# Fitting a helical minibinder to a Dyella response regulator

How do you grip a protein surface that is greasy in one place and charged in the next? Nonpolar side chains gain by escaping water, while charged ones pay to leave it and need suitable partners in return. Our target, a response regulator transcription factor from Dyella, poses both problems: its site has helices bearing tyrosine, leucine and methionine beside an acidic loop.

Every structure and binding outcome here comes from computer prediction, with nothing measured in the lab.

Target sequence: MRGHRHLAGYVSTPPIRVAVLEDDDALREEILLPALSDYGFSTQGAASAADLYRHMLSQQFDMVVLDIGLPDEDGLTVARHLRTMSDIGIVMLTGSTDRQHQIQALHSGADGYLIKPIDLDVLAAALHSLARRMAPFPQGMVADQAPTPRWRLEADGWRLVSPRGKIVALTAIEQCVLTTLTSASDEPVSRESLIQALNHNRYDSDPHSLEMIIHRLRRKVHTQTKEMLPLLTVRNKGYMLPGDAWHKPTMAVG

Starting binder, 94 residues: NRLVDVLYFLSDLLRQIRDRLERAARRGIRDFRKYDRTERNVYDAIDDGIEIADRLADEGRISRREYRELRRLADEVRDLAEEVFDLKDELERQ

Backbone model:
């Protein structure tokens, strides 16, 4: 339903332009491009990094989906090139057992990653979520529509909004941590559970790395909003988001 | 400048391929057919870049000096591509 109705009725805005760098011709042409087109993206396939660069000479892209495991090219190098030269959104596809590449992808500046085998609904949702996070800040909209005293997550956890309406864009690791904590609402989440959530998303973290992630997140939020992120360390229990400081997710109303 | 950026990316890609060819050859590998698609795509990208530079110059959108600099860079990338893929062919013959 989602793909057919969206494709059939979509005429209101230009589609998001997505390049797909994948060397497997069947996966690219028969699975990825058609599925993303059904979800409303304008798509362009590329079989190699050089082919992608050639298309970039004459076309503009909003996002790139790229495979880390290209047989003759380093997908991390492609991501680094794209990041140094543009604001293009970068979603990486990675093998389920290559933890070092997952860590490198996060440090390369990629905006997200997905572990193969690929769930196409999840890929489309990730691309739509990234597009919303990349949209310009609608100044009048935030001031008019969000007079709330509490913190909230928007764009499927990719944007953090402070009580004063300040917006912080989150990295993949930060999104994973905050969405896990908001799911537990008013209850501590153990360090082990947070590490398991990070590992499930193919980021291998020890307890020391989690503490650095939390520290950096608190500092980033304070620097960008001048407000204190209400993320509590609960001795011997882990971390918690106090419910009185955080907006509960809004349920869709028909 | 997007054309300059692409030519730089191609140059970096080519240097990495050269390093991989040399390492693989030291390990006795002589089948480099996995680079055949990349080879075609590199030359296509260079040709497209030259065509864009020619068009910009014909339209007066870049100066004669800028055009010469773009063509020099494109020619350098082409020379590097020829070096790298000639090395590939040589290694396959060993």
């Amino acid at each position: 339903m989602r793909g057919h109705r969206h494709l059939a009725g979509y005429v209101s805005t230009p589609p998001i332009r997505v390049a797909v760098l994948e060397d497997d011709d069947a996966l690219r042409e028969e699975i990825l491009l058609p599925a993303l087109s059904d979800y409303g993206f304008s798509t362009q396939g590329a079989a190699s990094a050089a082919d992608l660069y050639r298309h970039m000479l004459s076309q503009q892209f909003d996002m790139v989906v790229l495979d880390i495991g290209l047989p003759d090219e380093d997908g991390l190098t492609v991501a680094r090139h794209l990041r140094t030269m543009s604001d293009i959104g970068i979603v990486m596809l990675t093998g389920s057992t290559d933890r070092q590449h997952q860590i490198q992808a996060l440090h390369s500046g990629a905006d997200g990653y997905l572990i193969k085998p690929i769930d196409l609904d999840v890929l489309a949702a990730a691309l739509h979520s990234l597009a919303r996070r990349m949209a310009p800040f609608p100044q009048g909209m935030v001031a008019d529509q969000a007079p709330t005293p509490r913190w909230r997550l928007e764009a499927d956890g990719w944007r953090l909004v402070s009580p004063r309406g300040k917006i912080v864009a989150l990295t993949a690791i930060e999104q994973c941590v905050l969405t896990t904590l908001t799911s537990a609402s008013d209850e501590p989440v153990s360090r082990e559970s947070l590490i398991q959530a990070l590992n499930h998303n193919r980021y291998d973290s020890d307890p020391h790395s989690l503490e650095m992630i939390i520290h950096r997140l608190r500092r980033k939020v304070h620097t960008q909003t001048k407000e204190m992120l209400p993320l509590l360390t609960v001795r011997n229990k882990g971390y918690m988001l106090p419910g009185d400081a955080w907006h509960k997710p809004t349920m869709a109303v028909g | 400048n997007r054309l300059v950026d692409v030519l730089y990316f191609l140059s970096d890609l080519l240097r990495q391929i050269r390093d991989r060819l040399e390492r693989a050859a030291r390990r006795g590998i002589r089948d480099f057919r996995k680079y055949d698609r990349t080879e075609r795509n590199v030359y296509d990208a260079i040709d497209d870049g030259i065509e864009i530079a020619d068009r910009l110059a014909d339209e007066g959108r870049i100066s004669r000096r800028e055009y010469r600099e773009l063509r020099r860079l494109a020619d350098e990338v082409r020379d590097l591509a020829e070096e790298v893929f000639d090395l590939k062919d040589e290694l396959e013959r060993q």

The binder meets the site with its first two helices. Each mutant makes one substitution in the best design so far and is compared with it.

## 1. Glycine in place of Ala24

Q: The binder's Ala24, in helix 1, has no steady contact with the target. Can a glycine mutant out-bind the starting design?

A: No, the prediction is a tie. The binder shifts its pose, but glycine also makes no lasting contact. The methyl group seems to matter little, and alanine stays.

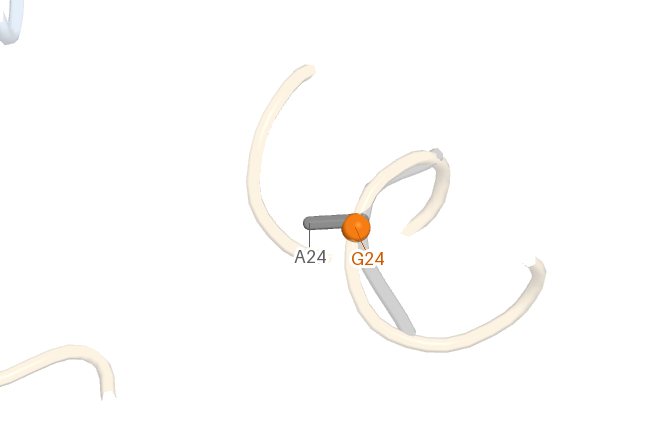
Glycine in place of Ala24, with the old binder overlaid on the new pose and no target residue near enough to draw; close-ups show old side chains gray, new ones orange and target residues blue. Here and below, any dashes link polar atoms that lie close in one sampled model; a bond that most other predictions lack is treated as absent in the text.

## 2. Leucine in place of Ala53

Q: The binder's Ala53, in helix 2, also lacks a steady target contact. Would leucine change predicted binding?

A: Yes, it is predicted to bind more strongly. Leucine has no steady target contact either, so the contacts don't explain the gain. It might improve the binder's internal packing. Leu53 is carried forward.

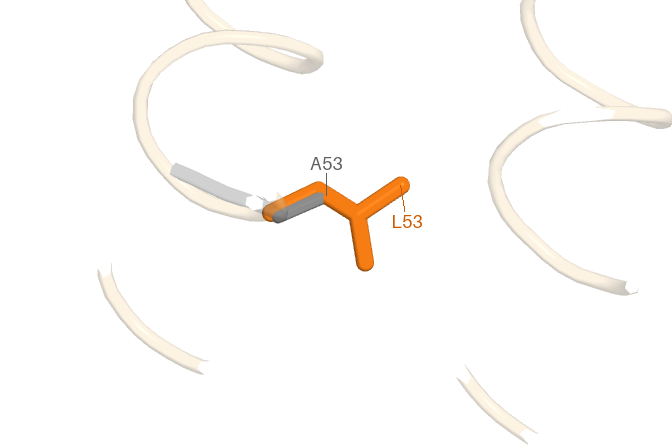
Leucine in place of Ala53, with the old binder overlaid on the new pose and no target residue within drawing range.

## 3. Glutamine in place of Asp12

Q: Asp12, in the binder's first helix, rests against the target's His81 and hydrogen-bonds to it. In which direction does glutamine push predicted binding?

A: Downward. Glutamine still touches His81, but the hydrogen bond disappears. A short carboxylate probably meets this histidine better than a longer, neutral amide does. Asp12 stays.

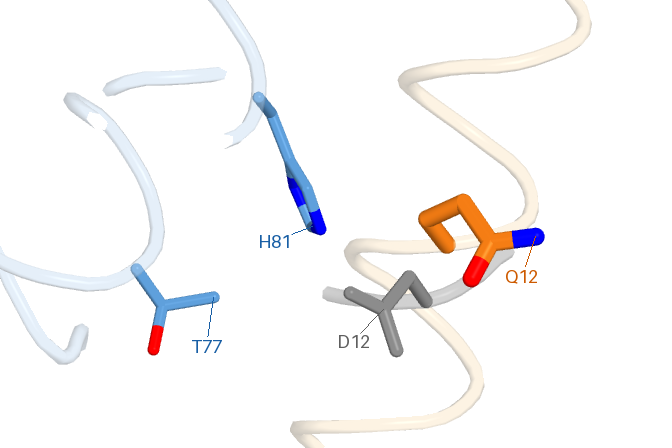
Glutamine in place of Asp12, beside the target's Thr77 and His81.

## 4. Isoleucine in place of Arg2

Q: The binder's Arg2, early in helix 1, hydrogen-bonds to the backbone of the target's Met56. Should we expect an isoleucine mutant to bind worse?

A: No, it is predicted to bind better. Isoleucine trades that bond for packing against Met56, while the binder's Asp5 loses touch with the target's Met85. Covering methionine with a nonpolar group is plausibly worth more than an exposed hydrogen bond, which competes with water. Ile2 joins Leu53.

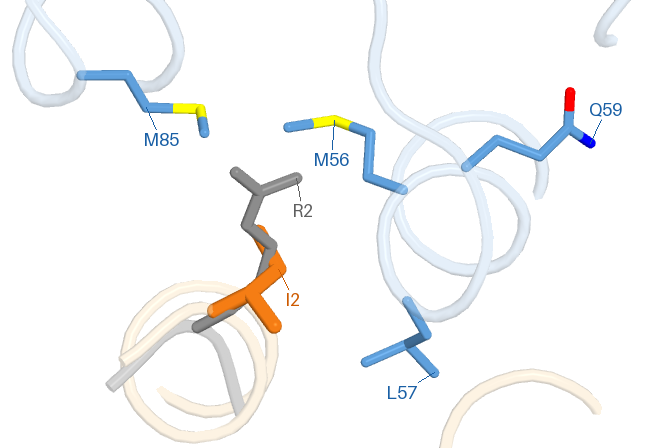
Isoleucine in place of Arg2, with the target's Met56, Leu57, Gln59 and Met85.

## 5. Glutamate in place of Ile52

Q: Ile52, on the binder's second helix, leans on the target's Leu57. Can a glutamate mutant out-bind the best design so far?

A: No, it falls short in the prediction. Glutamate finds no stable partner on the target. Leucine offers nothing to a charge, so the likely cost is the lost hydrophobic contact. Ile52 remains.

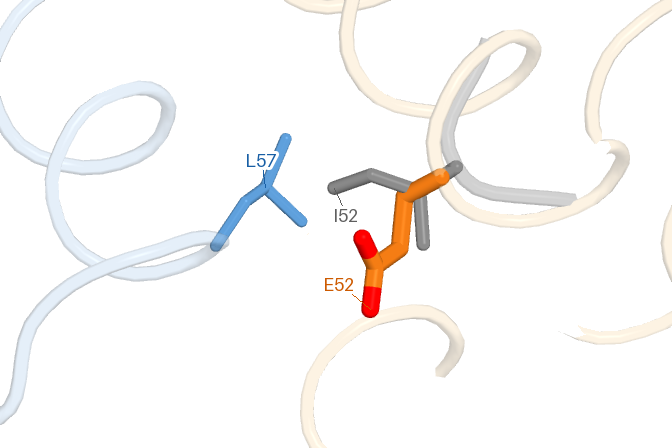
Glutamate in place of Ile52, near the target's Leu57.

## 6. Isoleucine in place of Ala45

Q: The binder's Ala45, in helix 2, sits against the target's Arg54. Would isoleucine make any difference to predicted binding?

A: Yes, the mutant is predicted to bind far more weakly. Isoleucine touches the target's Ala50, Tyr53 and Arg54, and the binder's Asp44 gains a salt bridge to Arg54. But the binder's Leu10 leaves Ala50, and its Lys34 and Arg37 lose their hydrogen bonds to the backbone of the target's Pro71 and Asp23, respectively. The branched side chain appears to act as a wedge, making local contacts while disturbing distant ones. Alanine stays.

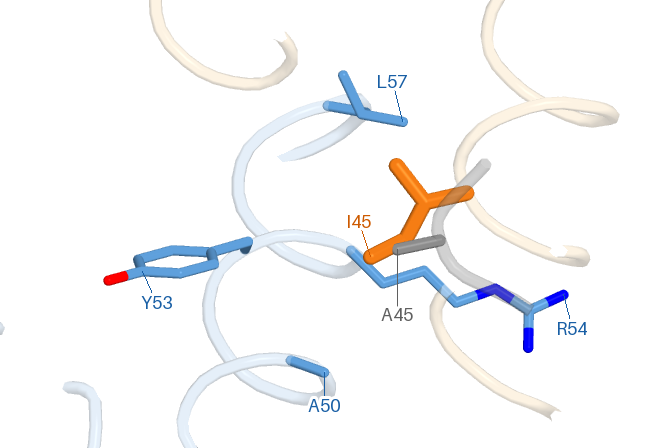
Isoleucine in place of Ala45, among the target's Ala50, Tyr53, Arg54 and Leu57.

## 7. Leucine in place of Arg20

Q: Arg20, in the binder's first helix, lies against the target's Glu73 and Asp74. Which way does leucine move predicted binding?

A: Downward. Leucine makes no lasting target contact. Lost contact need not be the whole explanation, since a greasy group may simply be a poor neighbor for an acidic, water-loving loop. Arg20 is retained.

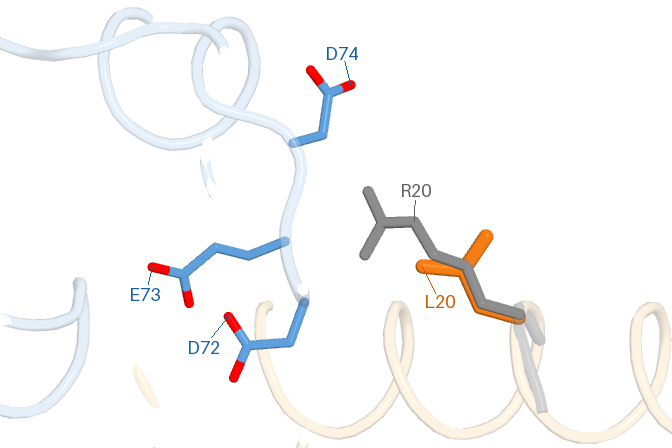
Leucine in place of Arg20, facing the target's Asp72, Glu73 and Asp74.

## 8. Glutamate in place of Gln16

Q: The binder's Gln16, in helix 1, touches and hydrogen-bonds to the target's Thr77. Is a glutamate mutant expected to bind worse than the best design so far?

A: No, about the same. Glutamate has no steady contact with the target, which suggests that the Thr77 bond contributes little. With nothing gained, Gln16 stays.

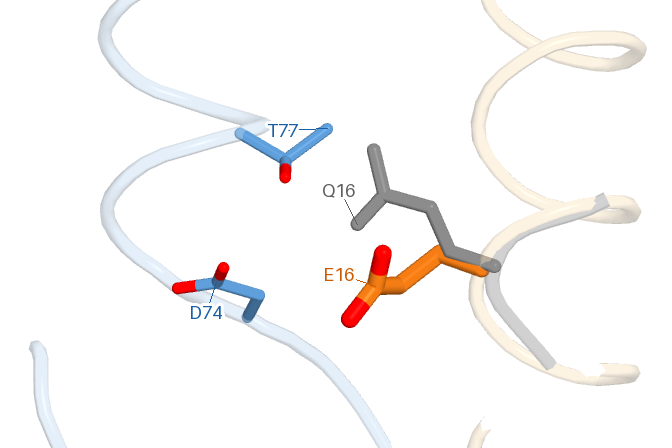
Glutamate in place of Gln16, near the target's Asp74 and Thr77.

## 9. Aspartate in place of Asn41

Q: Asn41, on the binder's second helix, hydrogen-bonds to the target's Ser48 and rests on Ala50 and Asp51. Can an aspartate mutant out-bind the best design so far?

A: Yes, by prediction it can. Aspartate keeps those contacts, although it brings a negative charge close to Asp51. A carboxylate may accept the serine's hydrogen bond strongly enough to outweigh that repulsion, but the contacts alone don't settle it. Asp41 is carried forward with Ile2 and Leu53.

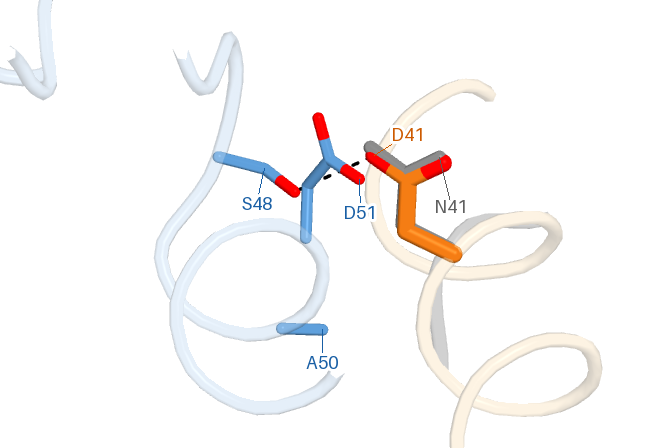
Aspartate in place of Asn41, with the target's Ser48, Ala50 and Asp51.

## 10. Histidine in place of Tyr35

Q: The binder's Tyr35, in helix 2, lies against Asp72 in the target's acidic loop. Would histidine alter predicted binding?

A: No, hardly at all. Histidine keeps the contact and adds a hydrogen bond to Asp72, while the binder's Leu13 reaches the target's Ala50. The new bond may only replace one that water already supplied. Tyr35 remains.

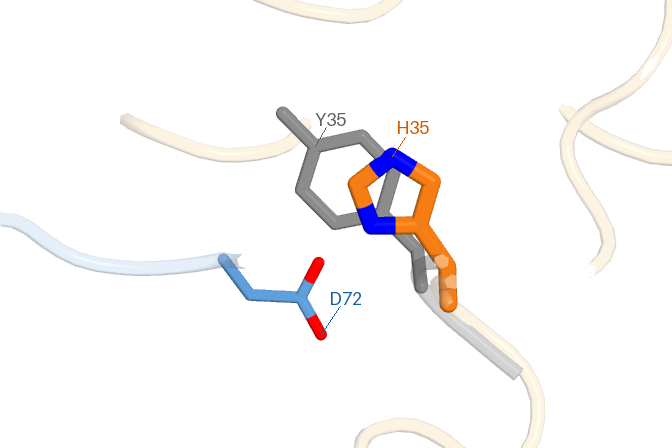
Histidine in place of Tyr35, next to the target's Asp72.

## 11. Histidine in place of Phe9

Q: Phe9, in the binder's first helix, nestles against the target's Tyr53, His81 and Met85. In which direction does histidine push predicted binding?

A: Downward. Histidine keeps those neighbors and adds a hydrogen bond to the target's Thr84, and the binder's Asp5 regains contact with Met85. Still, burying a polar ring in this largely nonpolar patch probably costs more than the bond repays. Phe9 stays.

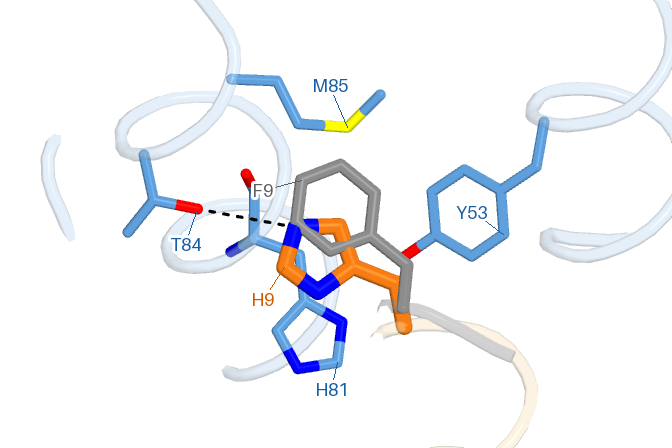
Histidine in place of Phe9, among the target's Tyr53, His81, Thr84 and Met85.

## 12. Phenylalanine in place of Asp48

Q: The binder's Asp48, in helix 2, touches the target's Arg54 and forms a salt bridge with it. Should we expect a phenylalanine mutant to bind worse?

A: No, the prediction is about level. The salt bridge goes, and the ring spreads over the target's Arg54, Leu57 and Ser58. Either the packing compensates or the bridge was worth little. Asp48 is kept.

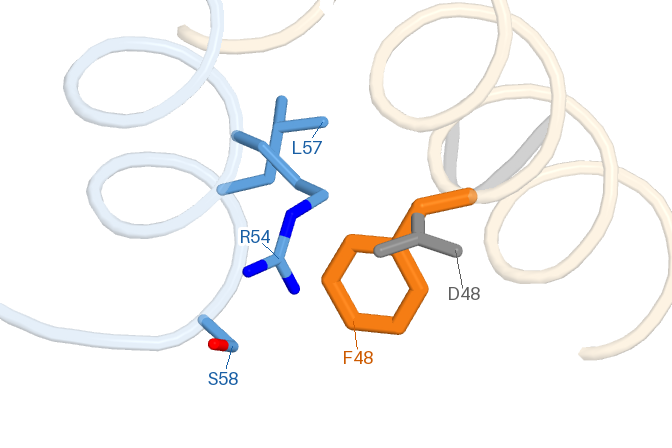
Phenylalanine in place of Asp48, against the target's Arg54, Leu57 and Ser58.

## 13. Glycine in place of Leu10

Q: Leu10, on the binder's first helix, covers the target's Ala50 and Tyr53. Can a glycine mutant out-bind the best design so far?

A: No, it is predicted to fall far short. Glycine holds neither contact. Removing the side chain probably leaves a hollow among nonpolar groups, and the more flexible backbone may also loosen the helix. Leu10 stays.

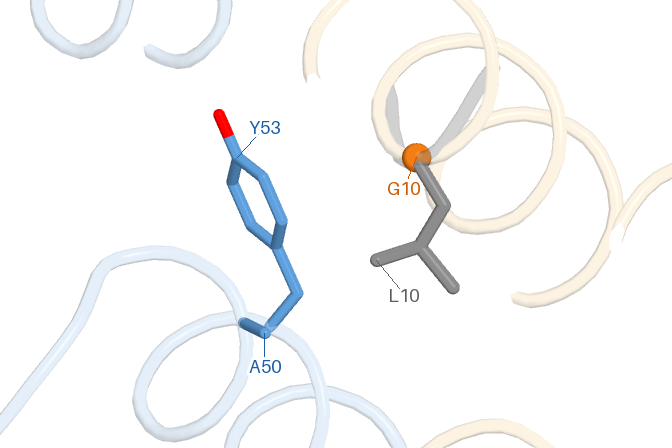
Glycine in place of Leu10, opposite the target's Ala50 and Tyr53.

## 14. Methionine in place of Phe9

Q: The binder's Phe9 still sits against the target's Tyr53, His81 and Met85. Would methionine change predicted binding?

A: No, it is essentially unchanged. Methionine touches the same residues. Elsewhere, the binder's Asp5 and Leu13 meet the target's Met85 and Ala50, respectively, while Gln16 loses its bond to Thr77. Taken with the histidine mutant, this suggests that nonpolar bulk matters more here than an aromatic ring. Phe9 remains.

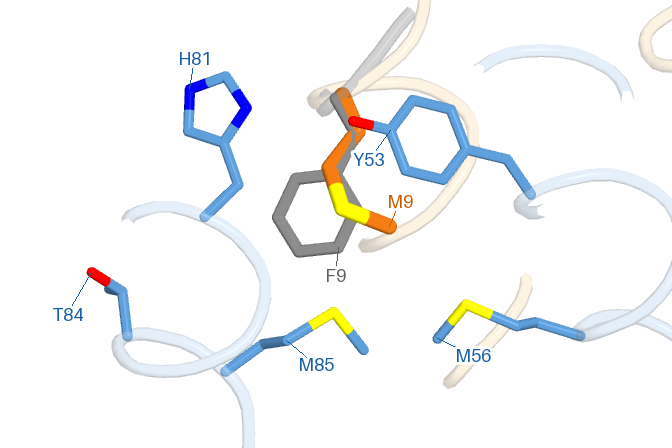
Methionine in place of Phe9, with the target's Tyr53, Met56, His81, Thr84 and Met85.

## 15. Asparagine in place of Asp48

Q: The binder's Asp48 still pairs with the target's Arg54. Which way does asparagine, its neutral counterpart, move predicted binding?

A: Nowhere; it stays put. Asparagine touches the target's Arg54 and Leu57 without a salt bridge. Since such different replacements both tie, the bridge looks dispensable. Asp48 carries on unchanged.

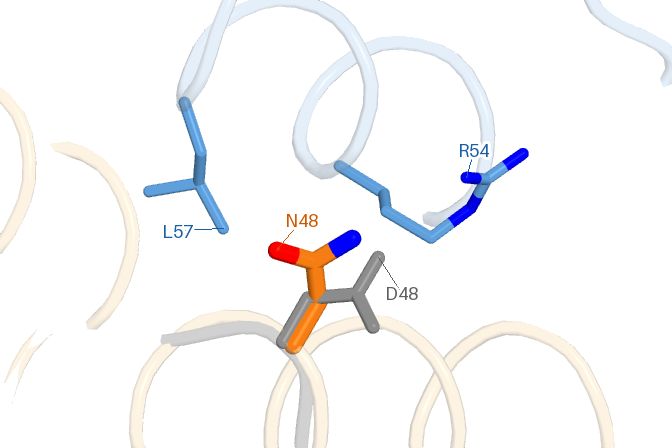
Asparagine in place of Asp48, beside the target's Arg54 and Leu57.

## 16. Isoleucine in place of Leu10

Q: The binder's Leu10 lies over the target's Ala50 and Tyr53. Is an isoleucine mutant expected to bind worse than the best design so far?

A: No, about the same, even though isoleucine only grazes Tyr53. Set beside the glycine mutant, this suggests that hydrophobic volume, perhaps supporting the binder itself, matters more than the exact target contacts. Leu10 is retained.

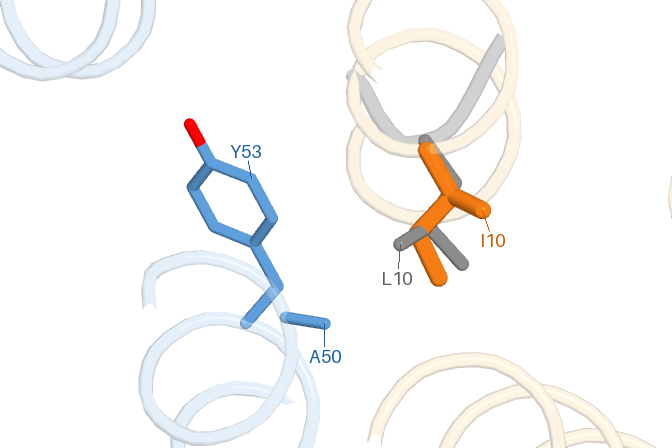
Isoleucine in place of Leu10, near the target's Ala50 and Tyr53.

## 17. Asparagine in place of Arg20

Q: In the best design so far, the binder's Arg20 only brushes the target's loop from Pro71 to Asp74. Can an asparagine mutant out-bind it?

A: No, the two tie in the prediction. Like leucine, asparagine has no steady target contact, so polarity may matter more here than touching the loop. The comparison is imperfect, because leucine was tried in an earlier design where arginine made firmer contact. Arg20 stays.

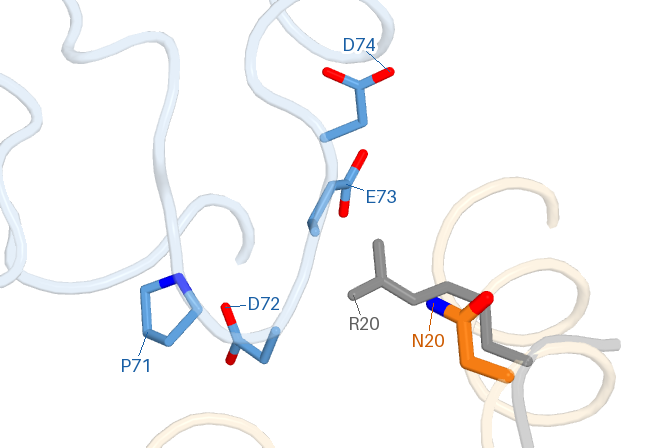
Asparagine in place of Arg20, facing the target's Pro71, Asp72, Glu73 and Asp74.

## What this target wants

The best design overall has isoleucine in place of Arg2, aspartate in place of Asn41 and leucine in place of Ala53. It is predicted to bind far better than the starting design, with a confidently modelled interface.

Final binder: NILVDVLYFLSDLLRQIRDRLERAARRGIRDFRKYDRTERDVYDAIDDGIEILDRLADEGRISRREYRELRRLADEVRDLAEEVFDLKDELERQ

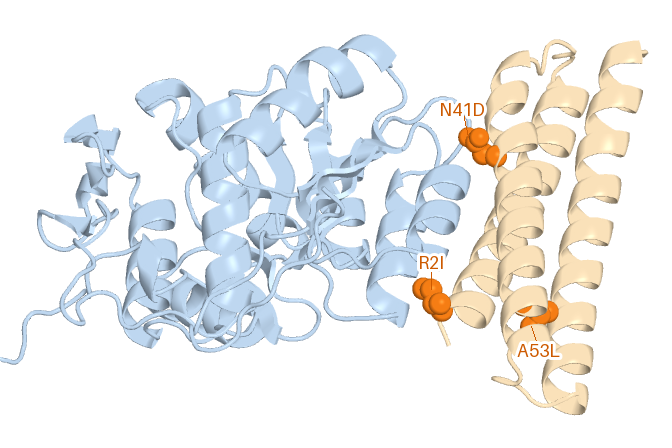
The final complex, with the target pale blue, the binder pale orange and the side chains that differ from the start as orange spheres.

The predictions favor nonpolar cover for the target's Ala50, Tyr53, Met56, Leu57 and Met85. On the binder, that means isoleucine at 2 and 52, phenylalanine or methionine at 9, and leucine or isoleucine at 10. Leucine at 53 helps without a steady target contact.

They also favor aspartate at binder positions 12 and 41, hydrogen-bonded to the target's His81 and Ser48, along with a small residue at 45 and a polar one at 20. Positions 16, 24, 35 and 48 tolerate the substitutions tried. The binder's Val6 adds nonpolar packing, and its Lys34, Arg37 and Thr38 hydrogen-bond to the target's loops, though none of these was varied.

The predictions argue most strongly against branched bulk at 45 and glycine at 10, and also against histidine at 9, glutamine at 12, leucine at 20 and glutamate at 52. Extra contacts alone do not guarantee better predicted binding: each side chain has to suit its neighbors in size and polarity.